Researcher: The target is a Colicin D immunity protein domain-containing protein from Campylobacteraceae, possibly just one domain of it.

Its sequence: MTYDELELEAYLLEILEEYKNFDNMDDEELYELMSNVASYMDDDYEEAYEYVTQFGPIDKKRILALDLPR

The starting minibinder, 76 residues long: GPPGELTSREKILIAAIVLTELAIRKNRRQLRDDRDDLSEEEIERRRARIEELEEDLAEHERKLAEARAARAARAQ

Modelled complex:
């Protein structure tokens, strides 16, 4: 079970690595990405932000402007 | 984008699918491994969450199939 989850996470990492730069992602796409990462992290949007920004920067003011669920 | 490349839409949907699957597996593991430590309310909440996530997964997969079909049609 743990190995299956690690394999899925590795797949996610490959997808996120392709972005390198989230500035070109539109707000709707960024909203969807952040919402799904937070959902996996029990709605912890700060943890979700920290996870995604390992792959490329996202302006914190932009994230706040998205009005993500809390 | 050019024909043959995954669009940003497709990449986001694939990420959504993977994240939703991970969330389902986490909730199922908690029900299996922590059963004796969970109240009835907590058990019901996790089951309802899994059901919701399974619906989300199906919707993400439908949207991805539609996006892939549209890209393939444009490539022809």
């Amino acid at each position: 079970m743990t190995y299956d989850e690690l394999e899925l996470e590795a797949y996610l990492l490959e997808i996120l690595e392709e972005y390198k730069n989230f500035d070109n992602m539109d707000d709707e796409e960024l909203y969807e990405l952040m919402s799904n990462v937070a959902s996996y992290m029990d709605d912890d949007y700060e943890e979700a932000y920290e996870y995604v920004t390992q792959f490329g920067p996202i302006d914190k003011k932009r994230i706040l402007a998205l009005d993500l669920p809390r | 984008g050019p024909p043959g490349e995954l669009t940003s839409r497709e990449k986001i949907l694939i990420a959504a699918i993977v994240l939703t699957e991970l969330a389902i597996r986490k909730n199922r593991r908690q029900l299996r491994d922590d059963r004796d430590d969970l109240s009835e309310e907590e058990i019901e909440r996790r089951r309802a969450r899994i059901e919701e996530l399974e619906e989300d997964l199906a919707e993400h997969e439908r949207k991805l199939a539609e996006a892939r079909a549209a890209r393939a049609a444009r490539a022809q």

What is the site like?

Modeller: It is mostly helical, with hydrophobic target residues such as Leu8, Leu12, Ile15, Tyr19 and Tyr40 among acidic ones such as Glu5, Glu29, Glu32 and Asp42. The binder's first helix makes most of the contacts. All structures and binding effects here are computed predictions, not measurements.

Researcher: The starting design is our parent sequence. What about changing its Val18 to Phe, Leu22 to Met and Leu53 to Tyr?

Modeller: This mutant is expected to be a much weaker binder, with no reliable placement. In the first helix, Val18 and Leu22 originally pack against target Leu8, while Leu53 in the second grazes target Ser39. Added bulk may crowd the interface, but no change is isolated.

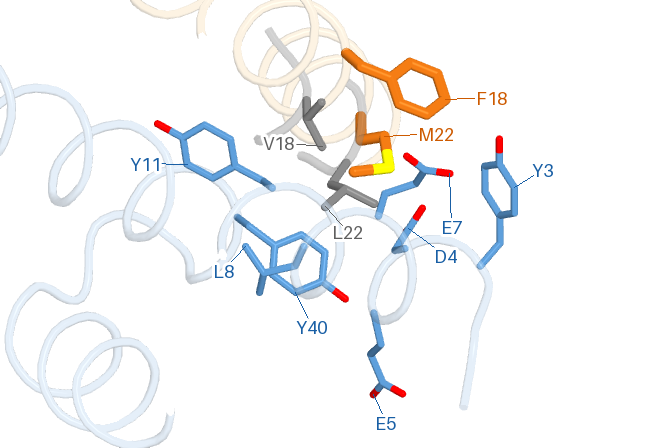
Leu22 to Met and Val18 to Phe near target Leu8, Tyr11 and Tyr40, with old side chains gray, new ones orange and target residues blue. These views use one predicted model apiece and draw its polar contacts as dashes; a bond that most other predictions lack is treated as absent in the text.

Researcher: Ile12 to Leu, Arg25 to Met and Lys26 to Arg?

Modeller: Together they are predicted to destabilize the complex greatly, leaving its arrangement uncertain. In the parent sequence, Ile12 rests on target Tyr19, Met25 and Glu29, Arg25 on target Glu5, and Lys26 engages target Tyr40 and Asp42. Altered shape or lost charge could be responsible.

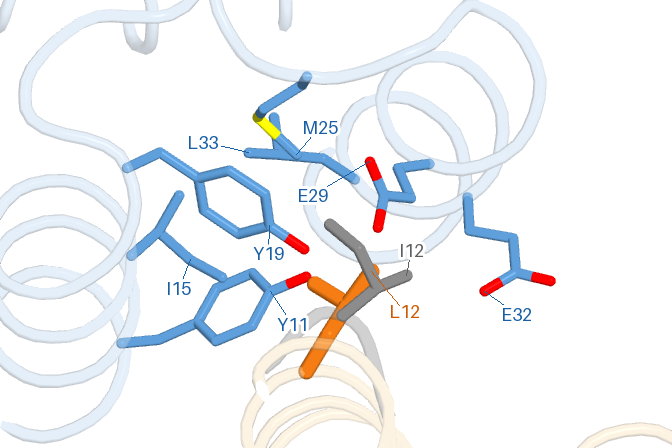
Ile12 to Leu near target Tyr19, Met25 and Glu29.

Researcher: Val18 to Arg, Lys26 to Arg and Arg35 to Pro?

Modeller: A far weaker binder is expected, without a dependable pose. Arg18 puts charge where valine meets target Leu8. Arg35 has no lasting target contact, but proline could disrupt the first helix.

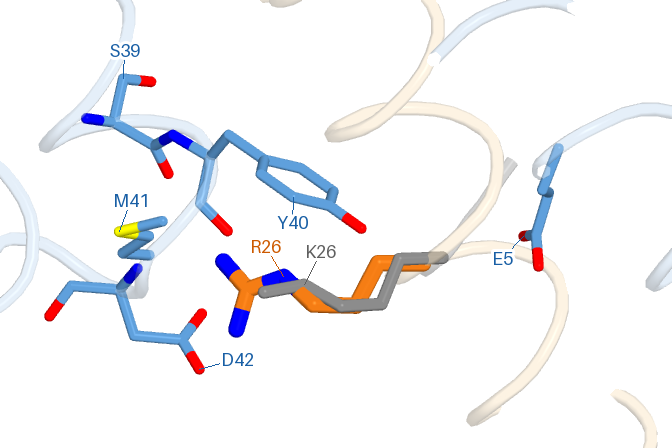
Lys26 to Arg, overlaid on the parent's pose, near target Tyr40 and Asp42.

Researcher: What does Ile12 to Lys do alone?

Modeller: It is predicted to destabilize the complex severely, and no clear binding mode emerges. The patch at target Tyr19 and Met25 probably needs isoleucine's branched, nonpolar shape more than a charge partner for nearby Glu29.

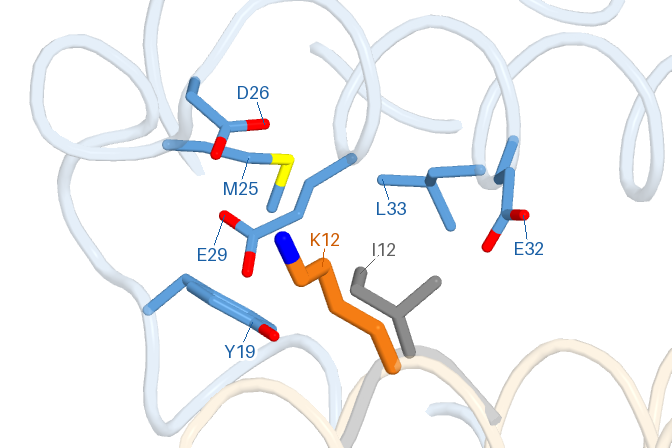
Ile12 to Lys, overlaid on the parent's pose, near target Tyr19, Met25 and Glu29.

Researcher: And Ala23 to Ile?

Modeller: That mutant is expected to be a much weaker binder. Isoleucine keeps alanine's contact with target Tyr40 and adds Ser39, but binder Lys26 loses its salt bridge to target Asp42. The larger side chain may disturb a close fit.

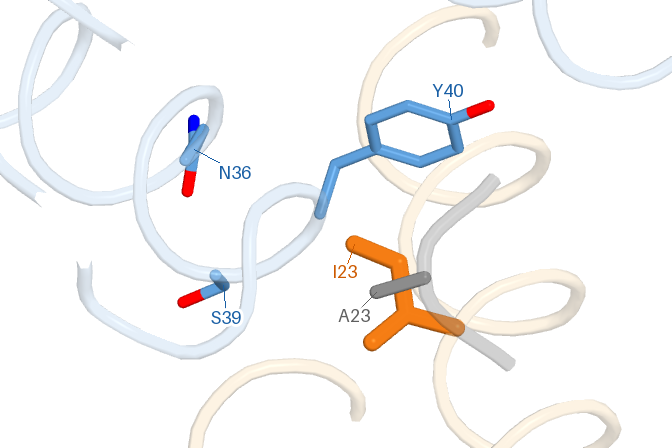
Ala23 to Ile near target Asn36, Ser39 and Tyr40.

Researcher: Val18 to Arg, Arg25 to Lys and Lys26 to Arg?

Modeller: The set is predicted to destabilize the complex strongly, and its new contacts are uncertain. Positions 25 and 26 stay positive, which should suit target Glu5 and Asp42, so arginine facing target Leu8 is a plausible but unproven cause.

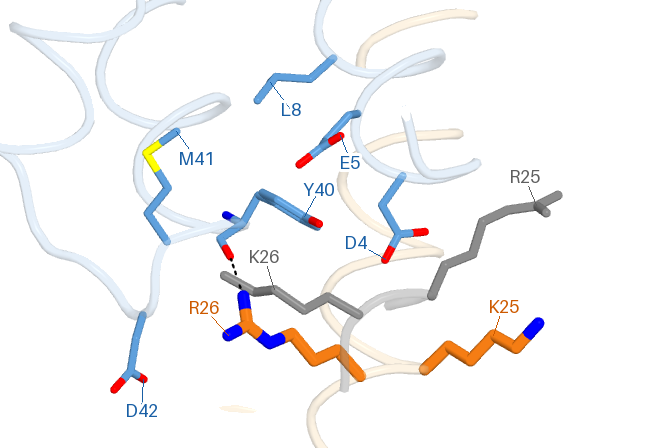
Lys26 to Arg and Arg25 to Lys near target Glu5, Tyr40 and Asp42.

Researcher: Arg9 to Met, Ile12 to Thr and Arg29 to Lys?

Modeller: This is expected to be a far weaker binder, with no trustworthy placement. Methionine cannot keep Arg9's salt bridge to target Glu32, threonine offers target Tyr19 less nonpolar surface, and lysine shortens the reach toward target Glu5. Any of these might contribute.

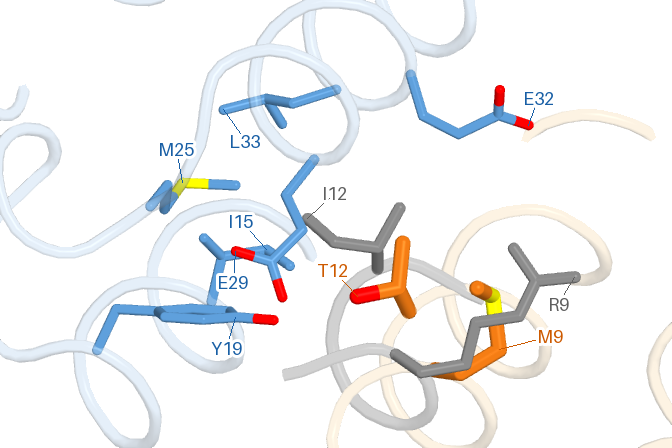
Ile12 to Thr and Arg9 to Met near target Tyr19, Glu29 and Glu32.

Researcher: What about Arg32 to Glu?

Modeller: Predicted stability is about the same, so the parent sequence stays. Neither side chain at this first-helix position contacts the target consistently, which probably explains why reversing the charge is tolerated.

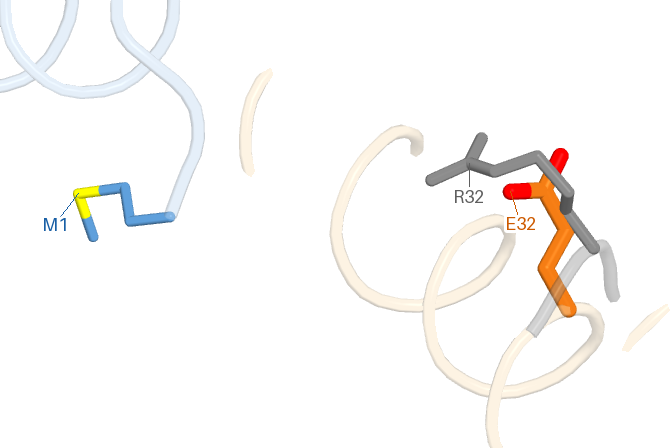
Arg32 to Glu near target Met1.

Researcher: Lys11 to Leu, Ile14 to Lys and Ala16 to Asn?

Modeller: This mutant is expected to be a stronger binder and becomes the parent sequence. Along the first helix, Leu11 trades a salt bridge with target Glu18 for packing against Ile15, Glu18 and Tyr19. Lys14 replaces packing on target Tyr11 and Ile15 with a hydrogen bond to Tyr11. Where alanine only brushes target Asn36, Asn16 hydrogen-bonds to both it and Glu32. Better matching of polar and nonpolar groups may explain the gain, but the credit belongs to the set.

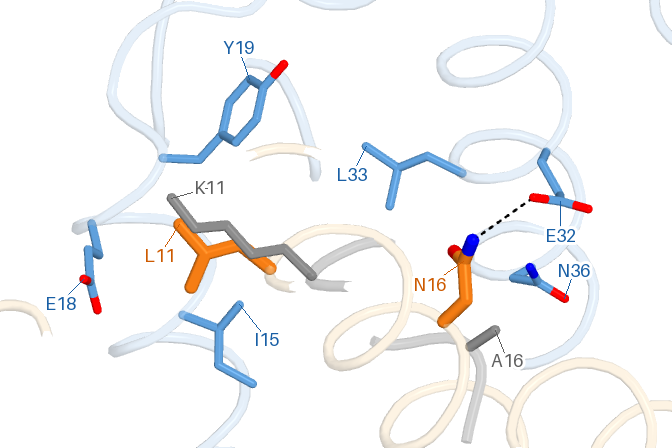
Lys11 to Leu and Ala16 to Asn near target Ile15, Tyr19, Glu32 and Asn36.

Researcher: On that parent sequence, what does Lys26 to Arg do?

Modeller: It is predicted to destabilize the complex. Arginine keeps the hydrogen bond to the backbone of target Tyr40, but loses the packing against that residue and the salt bridge to Asp42. Its broad, flat tip apparently fits less well despite the equal charge.

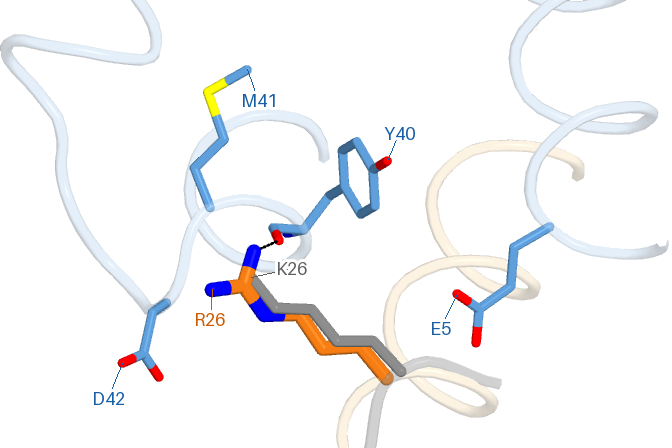
Lys26 to Arg near target Tyr40 and Asp42.

Researcher: Arg9 to Lys, Val18 to Ala and Arg29 to Leu?

Modeller: A much weaker binder is expected. Positions 9 and 29 lose their salt bridges to target Glu29 and Glu5, respectively. Ala18 reaches only target Leu8, whereas valine also covers Tyr11 and Leu12. The binder shifts as well, so individual effects are hard to separate.

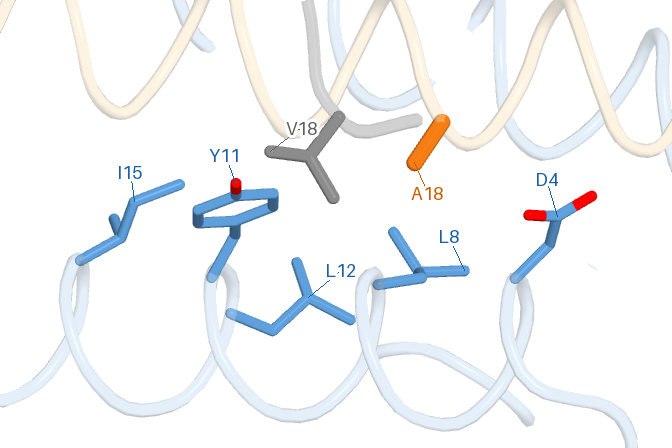
Val18 to Ala near target Leu8, Tyr11 and Leu12.

Researcher: And Gly1 to Ser?

Modeller: Expected binding is essentially unchanged, and the change is not kept. Neither residue in this terminal loop holds on to the target.

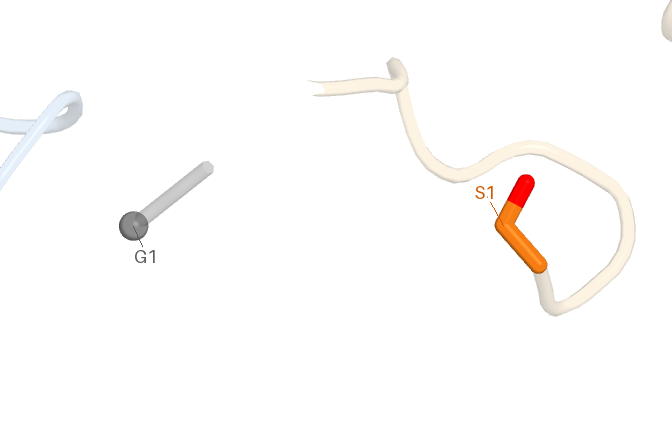
Gly1 to Ser, with the old binder overlaid on the new pose and no target residue close enough to draw.

Researcher: How about Ala15 to Tyr?

Modeller: It is predicted to destabilize the complex greatly, with no convincing pose. From the first helix, alanine lightly touches target Leu12, Ile15 and Leu16. That may look like room to fill, but a tyrosine ring is probably too large.

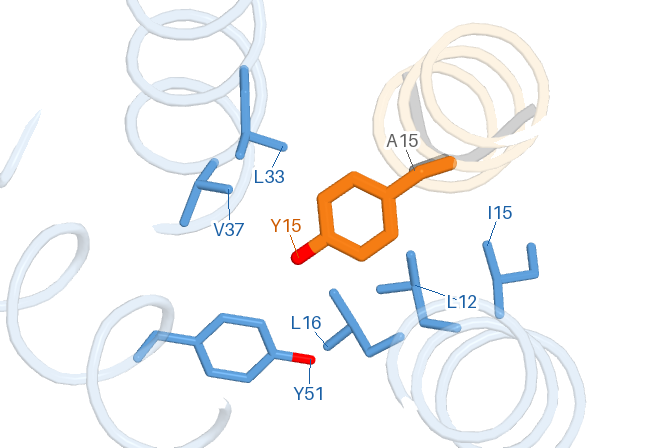
Ala15 to Tyr near target Leu12, Ile15 and Leu16.

Researcher: Ser8 to Met, Val18 to Met and Leu22 to Lys?

Modeller: The mutant is expected to be a far weaker binder and cannot be placed reliably. Ser8 normally lies against target Tyr19, while Val18 and Leu22 share target Leu8. Lysine might suit target Glu5 and Glu9, but could spoil leucine's packing against Leu8 and Tyr40; the methionines may also crowd their sites.

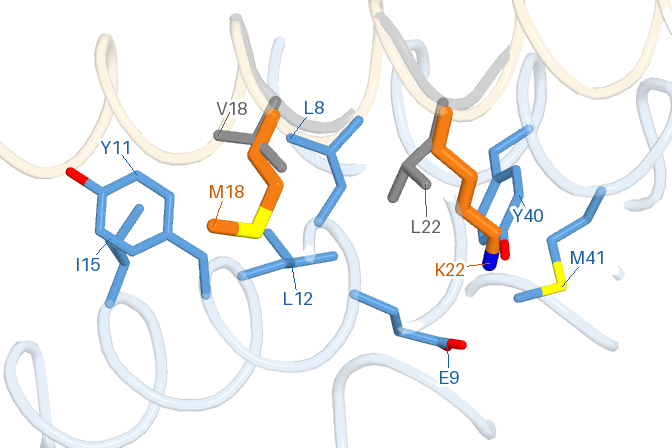
Leu22 to Lys and Val18 to Met, overlaid on the parent's pose, near target Leu8, Leu12 and Tyr40.

Researcher: What about Glu21 to Thr?

Modeller: The complex is predicted to be about as stable, so the parent sequence stands. Contact with target Leu8 fades and some neighboring packing goes, while binder Thr20 gains a hydrogen bond to target Asn36 and binder Ala23 meets target Tyr40. These effects may cancel.

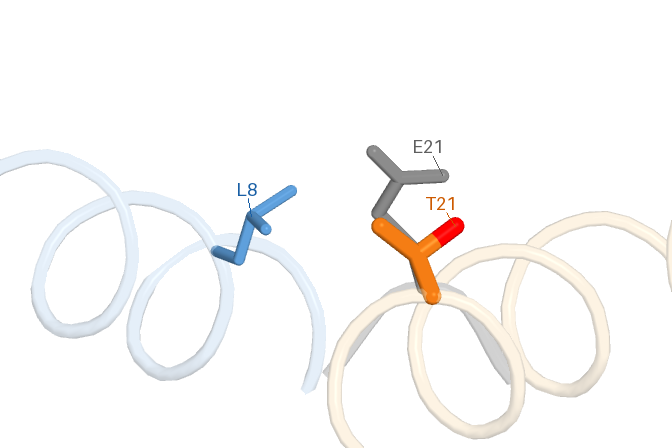
Glu21 to Thr near target Leu8.

Researcher: Lys14 to Phe?

Modeller: A weaker binder is expected. The hydrogen bond to target Tyr11 disappears, and the ring only skims target Ile15, apparently offering too little packing in return.

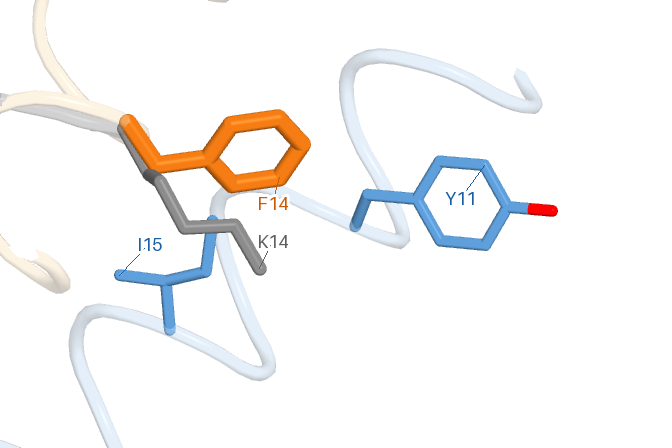
Lys14 to Phe near target Tyr11 and Ile15.

Researcher: Gln30 to Arg?

Modeller: This change is predicted to stabilize the complex and joins the parent sequence. Glutamine at this first-helix position has no persistent contact, and arginine merely grazes target Asp42. However, binder Arg46 gains a salt bridge to that aspartate, and binder Thr20 a hydrogen bond to target Asn36. The benefit may be indirect, or reflect extra positive charge near an acidic loop.

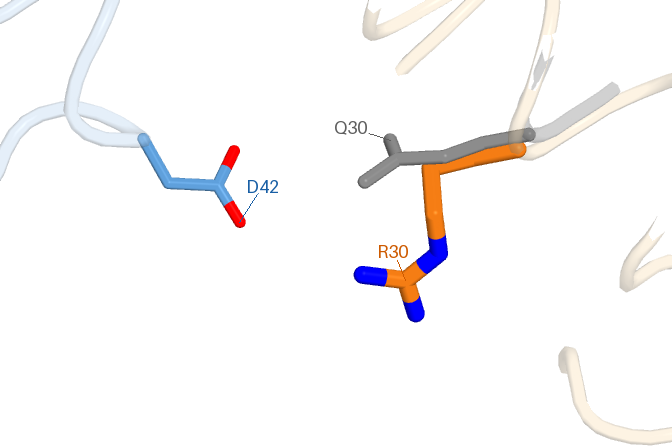
Gln30 to Arg near target Asp42.

Researcher: Leu22 to His, Lys26 to Phe and Arg49 to Pro?

Modeller: They are predicted to destabilize the complex severely, leaving no well-defined pose. They replace side chains that pack against target Tyr40 and remove Arg49's bonds to target Ser39 and Asp43. Proline may also distort the second helix.

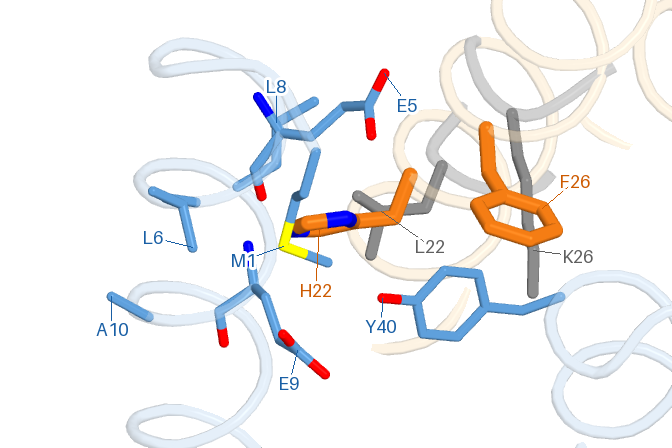
Leu22 to His and Lys26 to Phe, overlaid on the parent's pose, near target Glu5, Leu8 and Tyr40.

Researcher: And Arg46 to Met?

Modeller: That mutant is expected to be a weaker binder. This second-helix position loses its salt bridge to target Asp42, and binder Thr20 its bond to target Asn36. Binder Arg30 takes up pairing with the aspartate, seemingly without making up the loss.

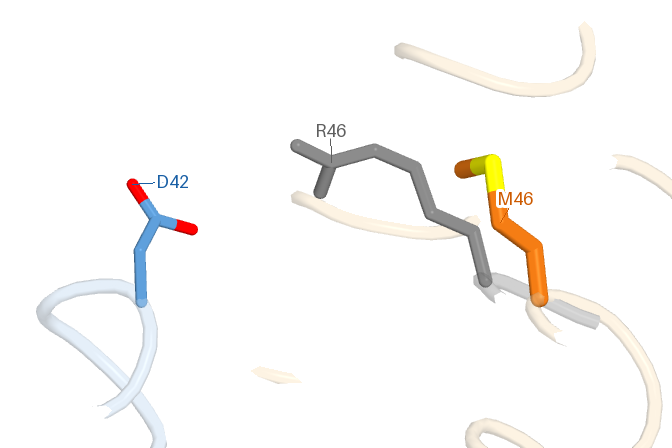
Arg46 to Met near target Asp42.

Researcher: Which design comes out best overall?

Modeller: The one carrying Lys11 to Leu, Ile14 to Lys, Ala16 to Asn and Gln30 to Arg. It is expected to be a much stronger binder than the start, with a confidently modelled interface.

Its sequence: GPPGELTSRELILKANIVLTELAIRKNRRRLRDDRDDLSEEEIERRRARIEELEEDLAEHERKLAEARAARAARAQ

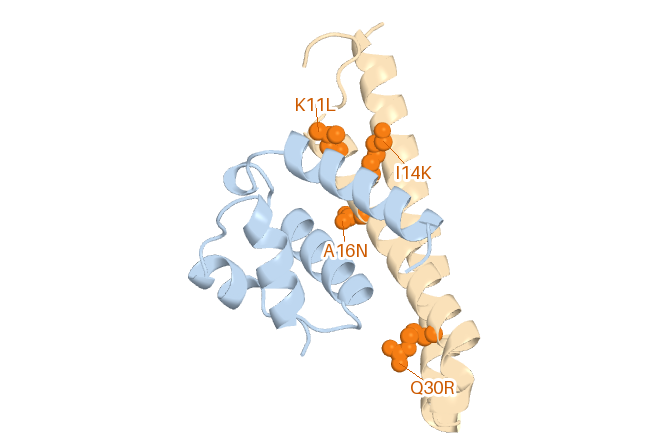
The final complex, with the target pale blue, the binder pale orange and side chains that differ from the start as orange spheres.

Researcher: So what does this target want from a binder?

Modeller: The predictions favor a nonpolar stripe of binder Leu11, Ile12, Val18, Leu19 and Leu22, covering the target from Tyr19 and Met25 to Leu8 and Tyr40, with small alanines at binder positions 15 and 23. Beside it they favor hydrogen bonding: Lys14 to target Tyr11, Asn16 and Thr20 to target Asn36, and Lys26 to the backbone of target Tyr40. Binder arginines at 9, 29, 46 and 49 pair with target Glu29, Glu5, Asp42 and Asp43, respectively, and another is favored at 30.

Single changes argue against lysine at binder position 12, phenylalanine at 14, bulk at 15 or 23, arginine at 26 and methionine at 46. Charge at 18 or 22 and prolines within the helices also look unfavorable, though those predictions come only from combined changes.